A designed minibinder on the ribosomal protein uL18 from Streptomyces coelicolor

The target is the large ribosomal subunit protein uL18 from Streptomyces coelicolor, a protein that helps anchor the 5S ribosomal RNA in the ribosome; the chain used here may be one domain of it.

Target sequence: MAYGQKILKGDAYKRAAIKRRHIRIRKNLSGTAERPRLVVTRSNRHIVAQVIDDIKGHTLASASTLDTSIRGGEADKSAQAKQVGALVAERAKAAGVEAVVFDRGGNQYAGRIAALADAAREAGLKF

The binder is a minibinder of 78 residues, and its starting form is the first running best.

Starting binder sequence: SAYQRLALRLADLIDEPPSEEVAREAMRQLLELMEKGRFPLTEEQLDGIPAVPASPENREILDRMRQAAREAAEAARQ

Structure prediction before any mutation:
Amino acid sequence: MAYGQKILKGDAYKRAAIKRRHIRIRKNLSGTAERPRLVVTRSNRHIVAQVIDDIKGHTLASASTLDTSIRGGEADKSAQAKQVGALVAERAKAAGVEAVVFDRGGNQYAGRIAALADAAREAGLKF
Amino acid sequence: SAYQRLALRLADLIDEPPSEEVAREAMRQLLELMEKGRFPLTEEQLDGIPAVPASPENREILDRMRQAAREAAEAARQ
């Protein structure tokens, strides 16, 4: 009786460890078609927002300061970040996306990143 | 990704280059990323690039960028 618990625990532990690794891998691939990943990348002058289905490897929506409707406008960087957030949210909703997982891309949730995220929420993306 | 961060830094240089030579080199590096499929730009986005001095070399780089943008758009439809 006592030996079965150790043997079963060993086998179950191995399967649980494999399962936990697969779960951790899926958390690292955080976007799905139903809840894609909203990821943001920035430089001194530019910011890009993408809505990505990490399972299929598809970008469902994208917007950036490289878009001519935003590029070179009179708006400052924070206002441009809001424009990008609103535009990516509009495009994501047009693609059938209502909720996302926000990925700061290693940036702090401040400044242009926060402006973009707040505008995306105001435009109706849930996260 | 590292490619997106590099591409945006190259775009920064193209927007406000310290010299024509730096702008041309930044455009050449961005073209390389585009041709490798690492940072596809659309033809519309290329229309937003600031005007560069007319020269055969600059024209060639811009023509190749537009071709890479068309090829990326075609590949995305498949």

Every structure here is computed, and every verdict on binding is a prediction read from a modelled interface; nothing has been measured.

The site on the target combines strand residues (T41, R42, V48, Q50 and S64) with loop residues (S43, N44, R45, H46, L66, D67, T68 and R71). Its chemistry is mixed. R45 and R71 carry positive charge, D67 carries negative charge, L66 and V48 are greasy, and much of the rest is polar.

The binder meets this surface with two helices and a loop. On helix 1, L8 lies against T41, R42, H46 and V48, while Q4 hydrogen-bonds to T41 and Q50. Further along, A11 touches H46, D12 hydrogen-bonds to S43 and to the backbone of N44 and R45, and D15 forms salt bridges with R45 and R71. E16, just past the helix, also pairs with R45. In a later loop, F39 rests on L66. On helix 3, E44 hydrogen-bonds to T68, Q45 touches L66 and hydrogen-bonds to D67, and the backbone of G48 hydrogen-bonds to R71. From here, changes are tried one step at a time, each on the running best.

The first step is F39H, a change in the binder's loop. Binding of the binder after F39H is predicted to be far worse than that of the running best. The original F39 sits against the target's L66, a greasy contact. With H39 the model finds no placement it can trust, so no new contacts can be read. A likely reason is that histidine, though aromatic, is smaller and more polar than phenylalanine and suits a leucine less well. The starting design stays the running best.

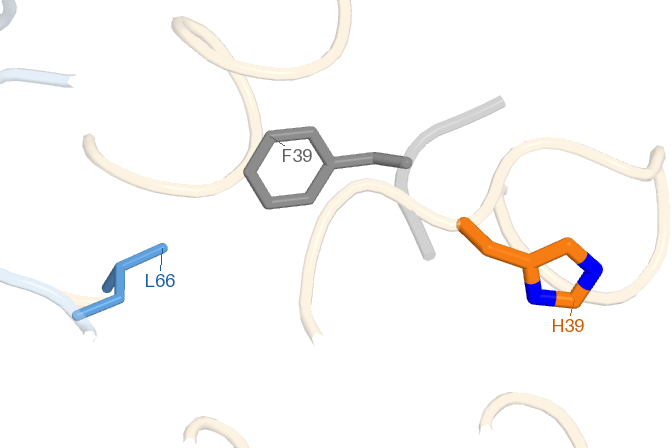
Close-up of F39H, with the old side chain in gray, the new one in orange and the target's L66 in blue, the variant being laid onto the earlier design's pose. Only one of the repeated predictions is pictured each time, with dashes for its possible hydrogen bonds; the text follows the consensus of the predictions, so the two can differ.

The next step is D12N, on helix 1. The binder bearing D12N is predicted to engage the target far less tightly than the running best does. D12 hydrogen-bonds to the target's S43 and to the backbone of N44 and R45, and it also lies against R45. The variant has no reliable modelled pose, so the fate of these bonds is unknown. Asparagine is close to aspartate in size but has no charge, and the loss of a negative charge beside R45 probably matters. D12 is kept.

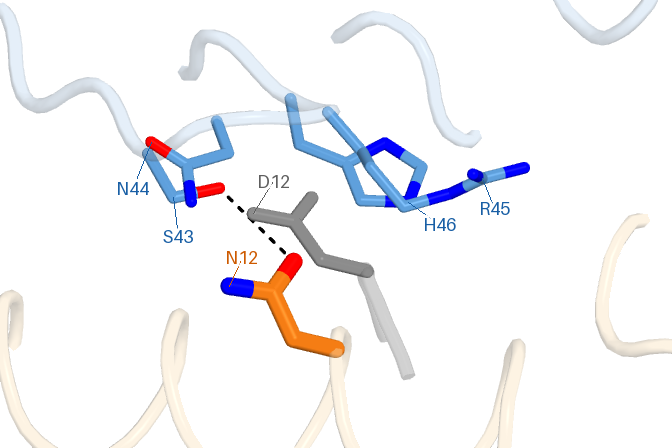
Close-up of D12N, with the target's S43, N44, R45 and H46 drawn.

The next step is A7G, also on helix 1. The A7G variant's engagement with the target likely intensifies. Neither A7 nor G7 has a steady contact with the target. Elsewhere, the modelled interface even gives up two hydrogen bonds, one from Q4 to Q50 and one from the backbone of L8 to S43. The contacts therefore do not explain the predicted gain. The change is carried forward, and the binder with G7 becomes the running best.

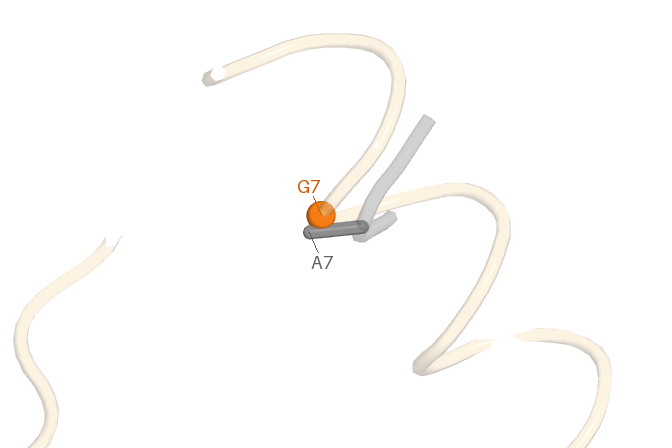
Close-up of A7G, where no target residue is close enough to be drawn.

The next step is G48T, on helix 3. The model says G48T greatly weakens the interface with the target. G48 offers a backbone hydrogen bond to the target's R71. T48 also hydrogen-bonds to R71 and adds packing against T68 and R71, while the backbone of L8 regains its bond to S43. On paper the interface is richer, so the contacts do not account for the drop. One possibility is that a side chain of any size is unwelcome where glycine had none. G48 stays.

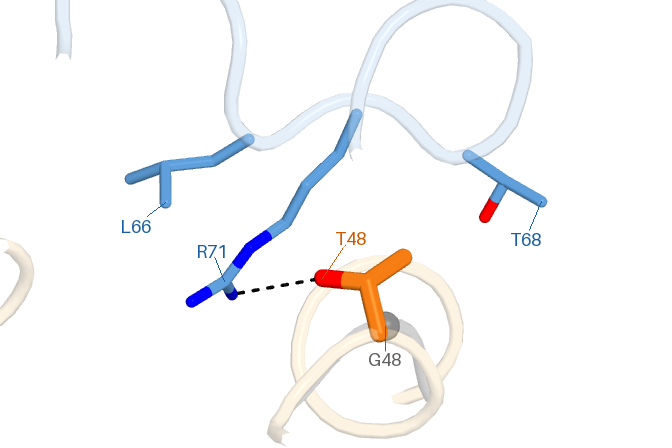
Close-up of G48T, with the target's L66, T68 and R71 drawn.

The next step is L8D, on helix 1. Binding of the binder after L8D is predicted to be far worse than that of the running best. L8 packs against five target residues, T41, R42, S43, H46 and V48, which makes it the broadest single contact of the binder. D8 leaves the model without a dependable pose. Aspartate is smaller than leucine and charged, so it probably cannot replace the greasy contact, least of all against V48. The change is dropped.

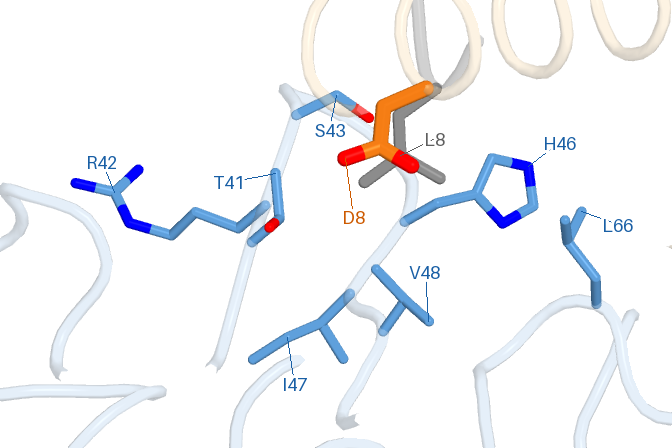
Close-up of L8D, with the target's T41, R42, S43, H46, I47, V48 and L66 drawn and the variant laid onto the earlier design's pose.

The next step is P18E, in the loop that follows helix 1. The binder bearing P18E is predicted to engage the target more tightly than the running best does. P18 has no steady contact with the target, and E18 has none either. No other contact is seen to change, so the interface offers no explanation. Whatever the benefit is, it does not come from a visible new bond. The change is carried forward, and the running best now holds G7 and E18.

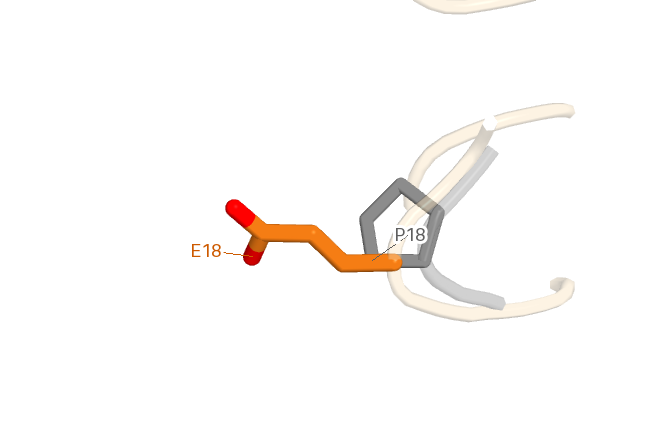
Close-up of P18E, where no target residue is close enough to be drawn.

The next step is Q45R, on helix 3. The Q45R variant's engagement with the target likely fades. Q45 packs against the target's L66 and hydrogen-bonds to D67. R45 of the binder keeps the contact with L66, forms a salt bridge with D67 and adds a hydrogen bond to S62. Opposite charges do meet here, yet the prediction is worse, and the contacts do not say why. It is a reminder that a longer list of contacts need not mean a better binder. Q45 is kept.

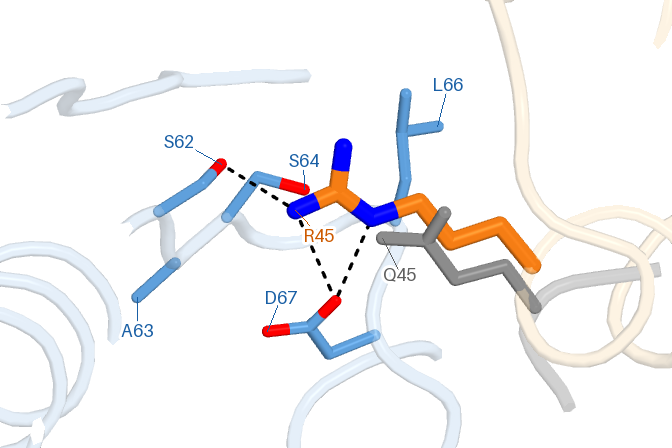
Close-up of Q45R, with the target's S62, A63, S64, L66 and D67 drawn.

The next step is E44D, on helix 3. The model says E44D strengthens the interface with the target. E44 hydrogen-bonds to T68, both to its backbone and beyond it, and packs against it, with the like charge of D67 close by. D44 does all the same things, near the same D67. The two acids differ only in length, and the shorter one may simply fit better, although the contacts do not show it. The change is carried forward, and the running best now holds G7, E18 and D44.

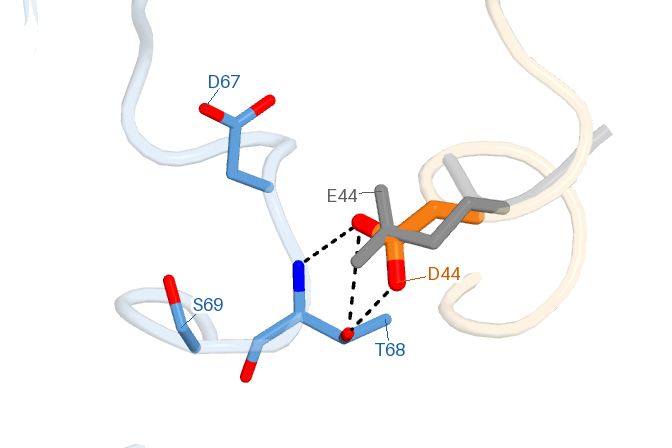
Close-up of E44D, with the target's D67, T68 and S69 drawn.

The next step is D15Y, near the end of helix 1. Binding of the binder after D15Y is predicted to be far worse than that of the running best. D15 forms a salt bridge with the target's R71, hydrogen-bonds to H46 and packs against R45. For Y15 the model gives no pose worth reading. Tyrosine is bulky and carries no negative charge, so it cannot replace the salt bridge, which probably accounts for much of the loss. D15 stays.

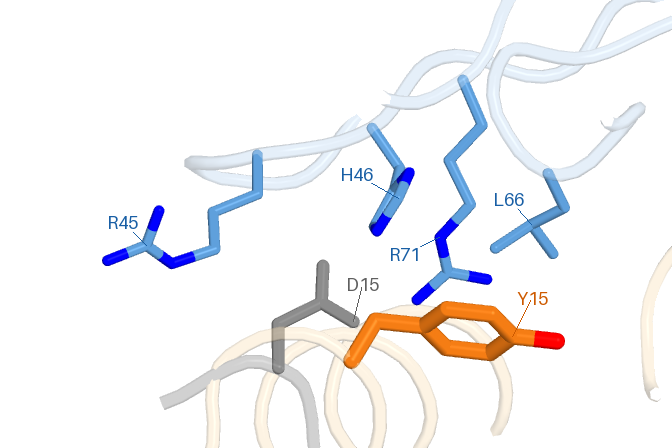
Close-up of D15Y, with the target's R45, H46, L66 and R71 drawn and the variant laid onto the earlier design's pose.

The next step is R5A, on helix 1. The binder bearing R5A is predicted to engage the target about as tightly as the running best does. R5 packs against the target's T41, while the much shorter A5 makes only a marginal contact with it. The long side chain therefore seems to contribute little here. With no predicted gain, the change is not carried forward and R5 remains.

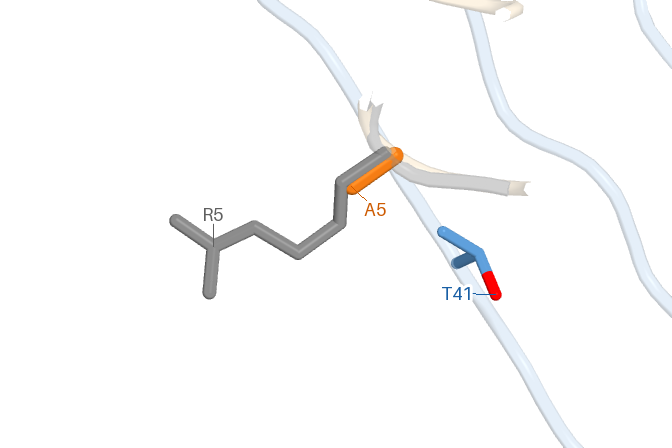
Close-up of R5A, with the target's T41 drawn and the old binder laid onto the new pose.

The next step is P40E, in the loop beside F39. The P40E variant's engagement with the target likely remains about steady. Neither P40 nor E40 has a steady contact with the target. Around them the modelled contacts rearrange: Q45 gains a hydrogen bond to S64, while L8 loses its packing on H46 and F39 its packing on L66. These gains and losses may roughly cancel. The change is not carried forward.

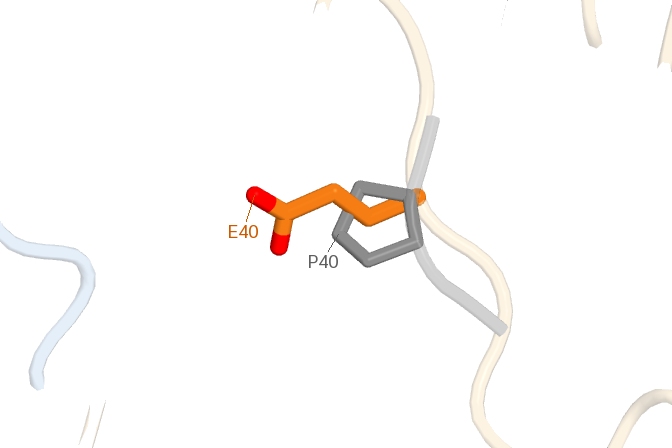
Close-up of P40E, where no target residue is close enough to be drawn.

The next step is Q45E, a second change at this helix 3 position. The model says Q45E greatly weakens the interface with the target. Q45 hydrogen-bonds to the target's D67 and packs against L66, whereas E45 yields no pose the model can vouch for. Glutamate is nearly the same size as glutamine but negative, and it probably repels D67. Q45 is kept again.

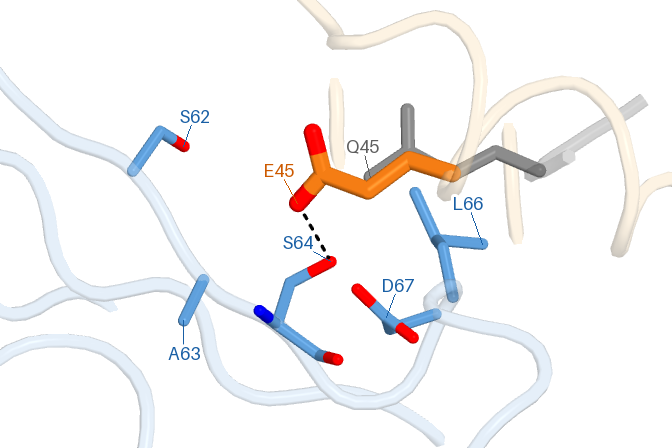
Close-up of Q45E, with the target's S62, A63, S64, L66 and D67 drawn.

The next step is A11D, on helix 1. Binding of the binder after A11D is predicted to be far worse than that of the running best. A11 makes only light contact with the target's H46 and L66, and D11 has no trustworthy modelled placement. A charged side chain is probably a poor neighbour for the greasy L66. A11 stays.

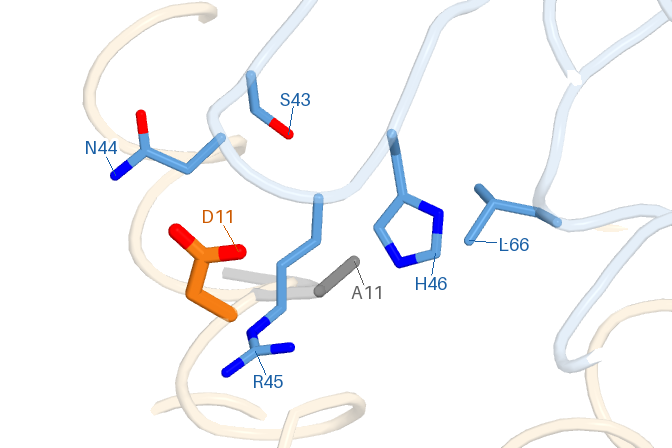
Close-up of A11D, with the target's S43, N44, R45, H46 and L66 drawn and the variant laid onto the earlier design's pose.

The next step is D44T, which revisits the helix 3 position now held by aspartate. The binder bearing D44T is predicted to engage the target far less tightly than the running best does. D44 hydrogen-bonds to T68 and packs against it. T44 keeps only a faint contact with T68, and the binder shifts in its modelled pose. Threonine removes the like charge near D67, but that relief evidently does not make up for the lost bonds in the prediction. D44 is kept.

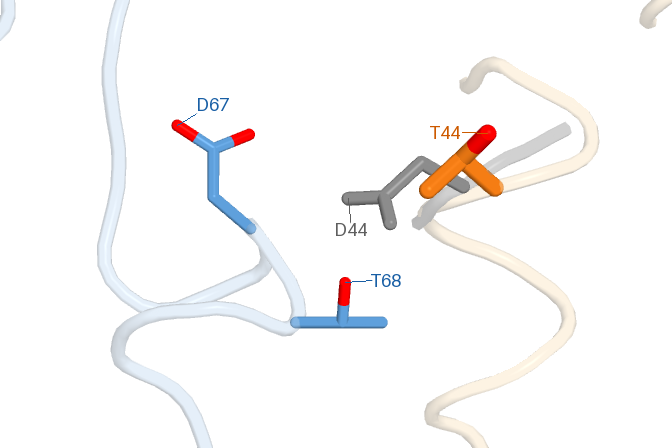
Close-up of D44T, with the target's D67 and T68 drawn.

The next step is L8V, on helix 1. The L8V variant's engagement with the target likely fades. V8 still packs against T41, R42, S43 and H46 but loses V48. The pose shifts too: F39 leaves L66 for V48, A11 packs on L66, and P40 reaches T59. Valine is greasy like leucine but smaller, so it probably fills the site less well. L8 stays.

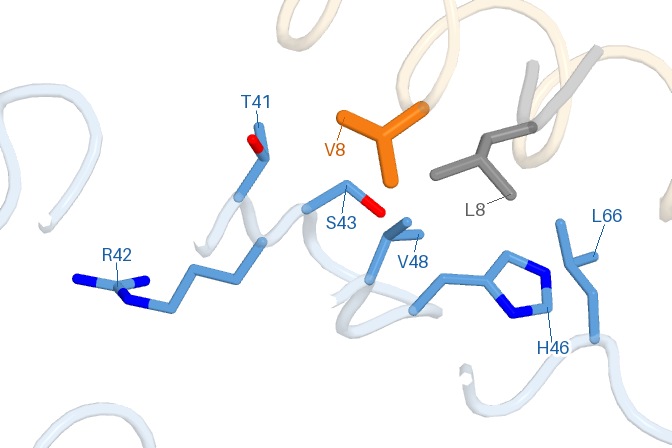
Close-up of L8V, with the target's T41, R42, S43, H46, V48 and L66 drawn.

The next step is F39M, in the loop. The model says F39M weakens the interface with the target. F39 packs against L66, while M39 only grazes it. Methionine is greasy but has no aromatic ring, and the ring probably covers the leucine better. F39 is kept.

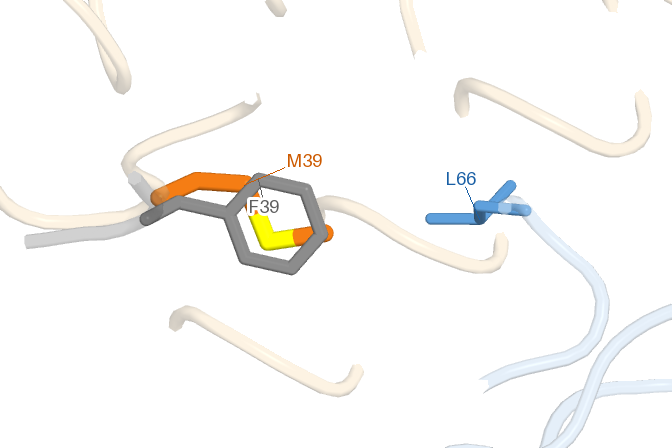
Close-up of F39M, with the target's L66 drawn.

With the last step told, the overall best is the starting binder with three changes, A7G, P18E and E44D. It is predicted to bind far better than the start, with a confidently modelled interface.

Final binder sequence: SAYQRLGLRLADLIDEPESEEVAREAMRQLLELMEKGRFPLTEDQLDGIPAVPASPENREILDRMRQAAREAAEAARQ

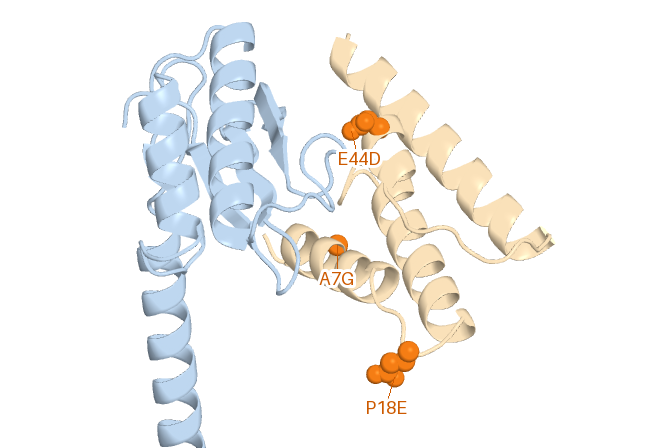
The whole final complex, with the target in pale blue, the binder in pale orange and the side chains that differ from the start shown as orange spheres.

What does this target want from a binder? Along helix 1, the predictions favor a large greasy residue at 8 to cover T41, R42, S43, H46 and V48; valine is modelled as too little and aspartate as far worse. Position 11 favors a small nonpolar residue over an acid. Positions 12 and 15 favor aspartate, facing the backbone and positive charges of the R45 and R71 region; an uncharged asparagine at 12 and a bulky tyrosine at 15 are both predicted to cost a great deal.

Around L66 and D67, position 39 favors phenylalanine over methionine and, more strongly, over histidine. Its contact with L66 may not be the whole story, since P40E loses that contact at little predicted cost. Position 44 favors an acid that bonds to T68, the shorter one most, even with D67 nearby. Position 45 favors neutral glutamine: a negative charge there is predicted to be far worse, and a positive one also worse despite its salt bridge. Position 48 favors glycine over threonine.

Position 5 appears tolerant, as does 40. The predicted gains at 7 and 18 come without direct contacts, so they recommend those particular changes but do not supply a rule. The broader lesson is to keep the greasy contacts greasy, match charge with care, and not judge a change by its count of bonds alone.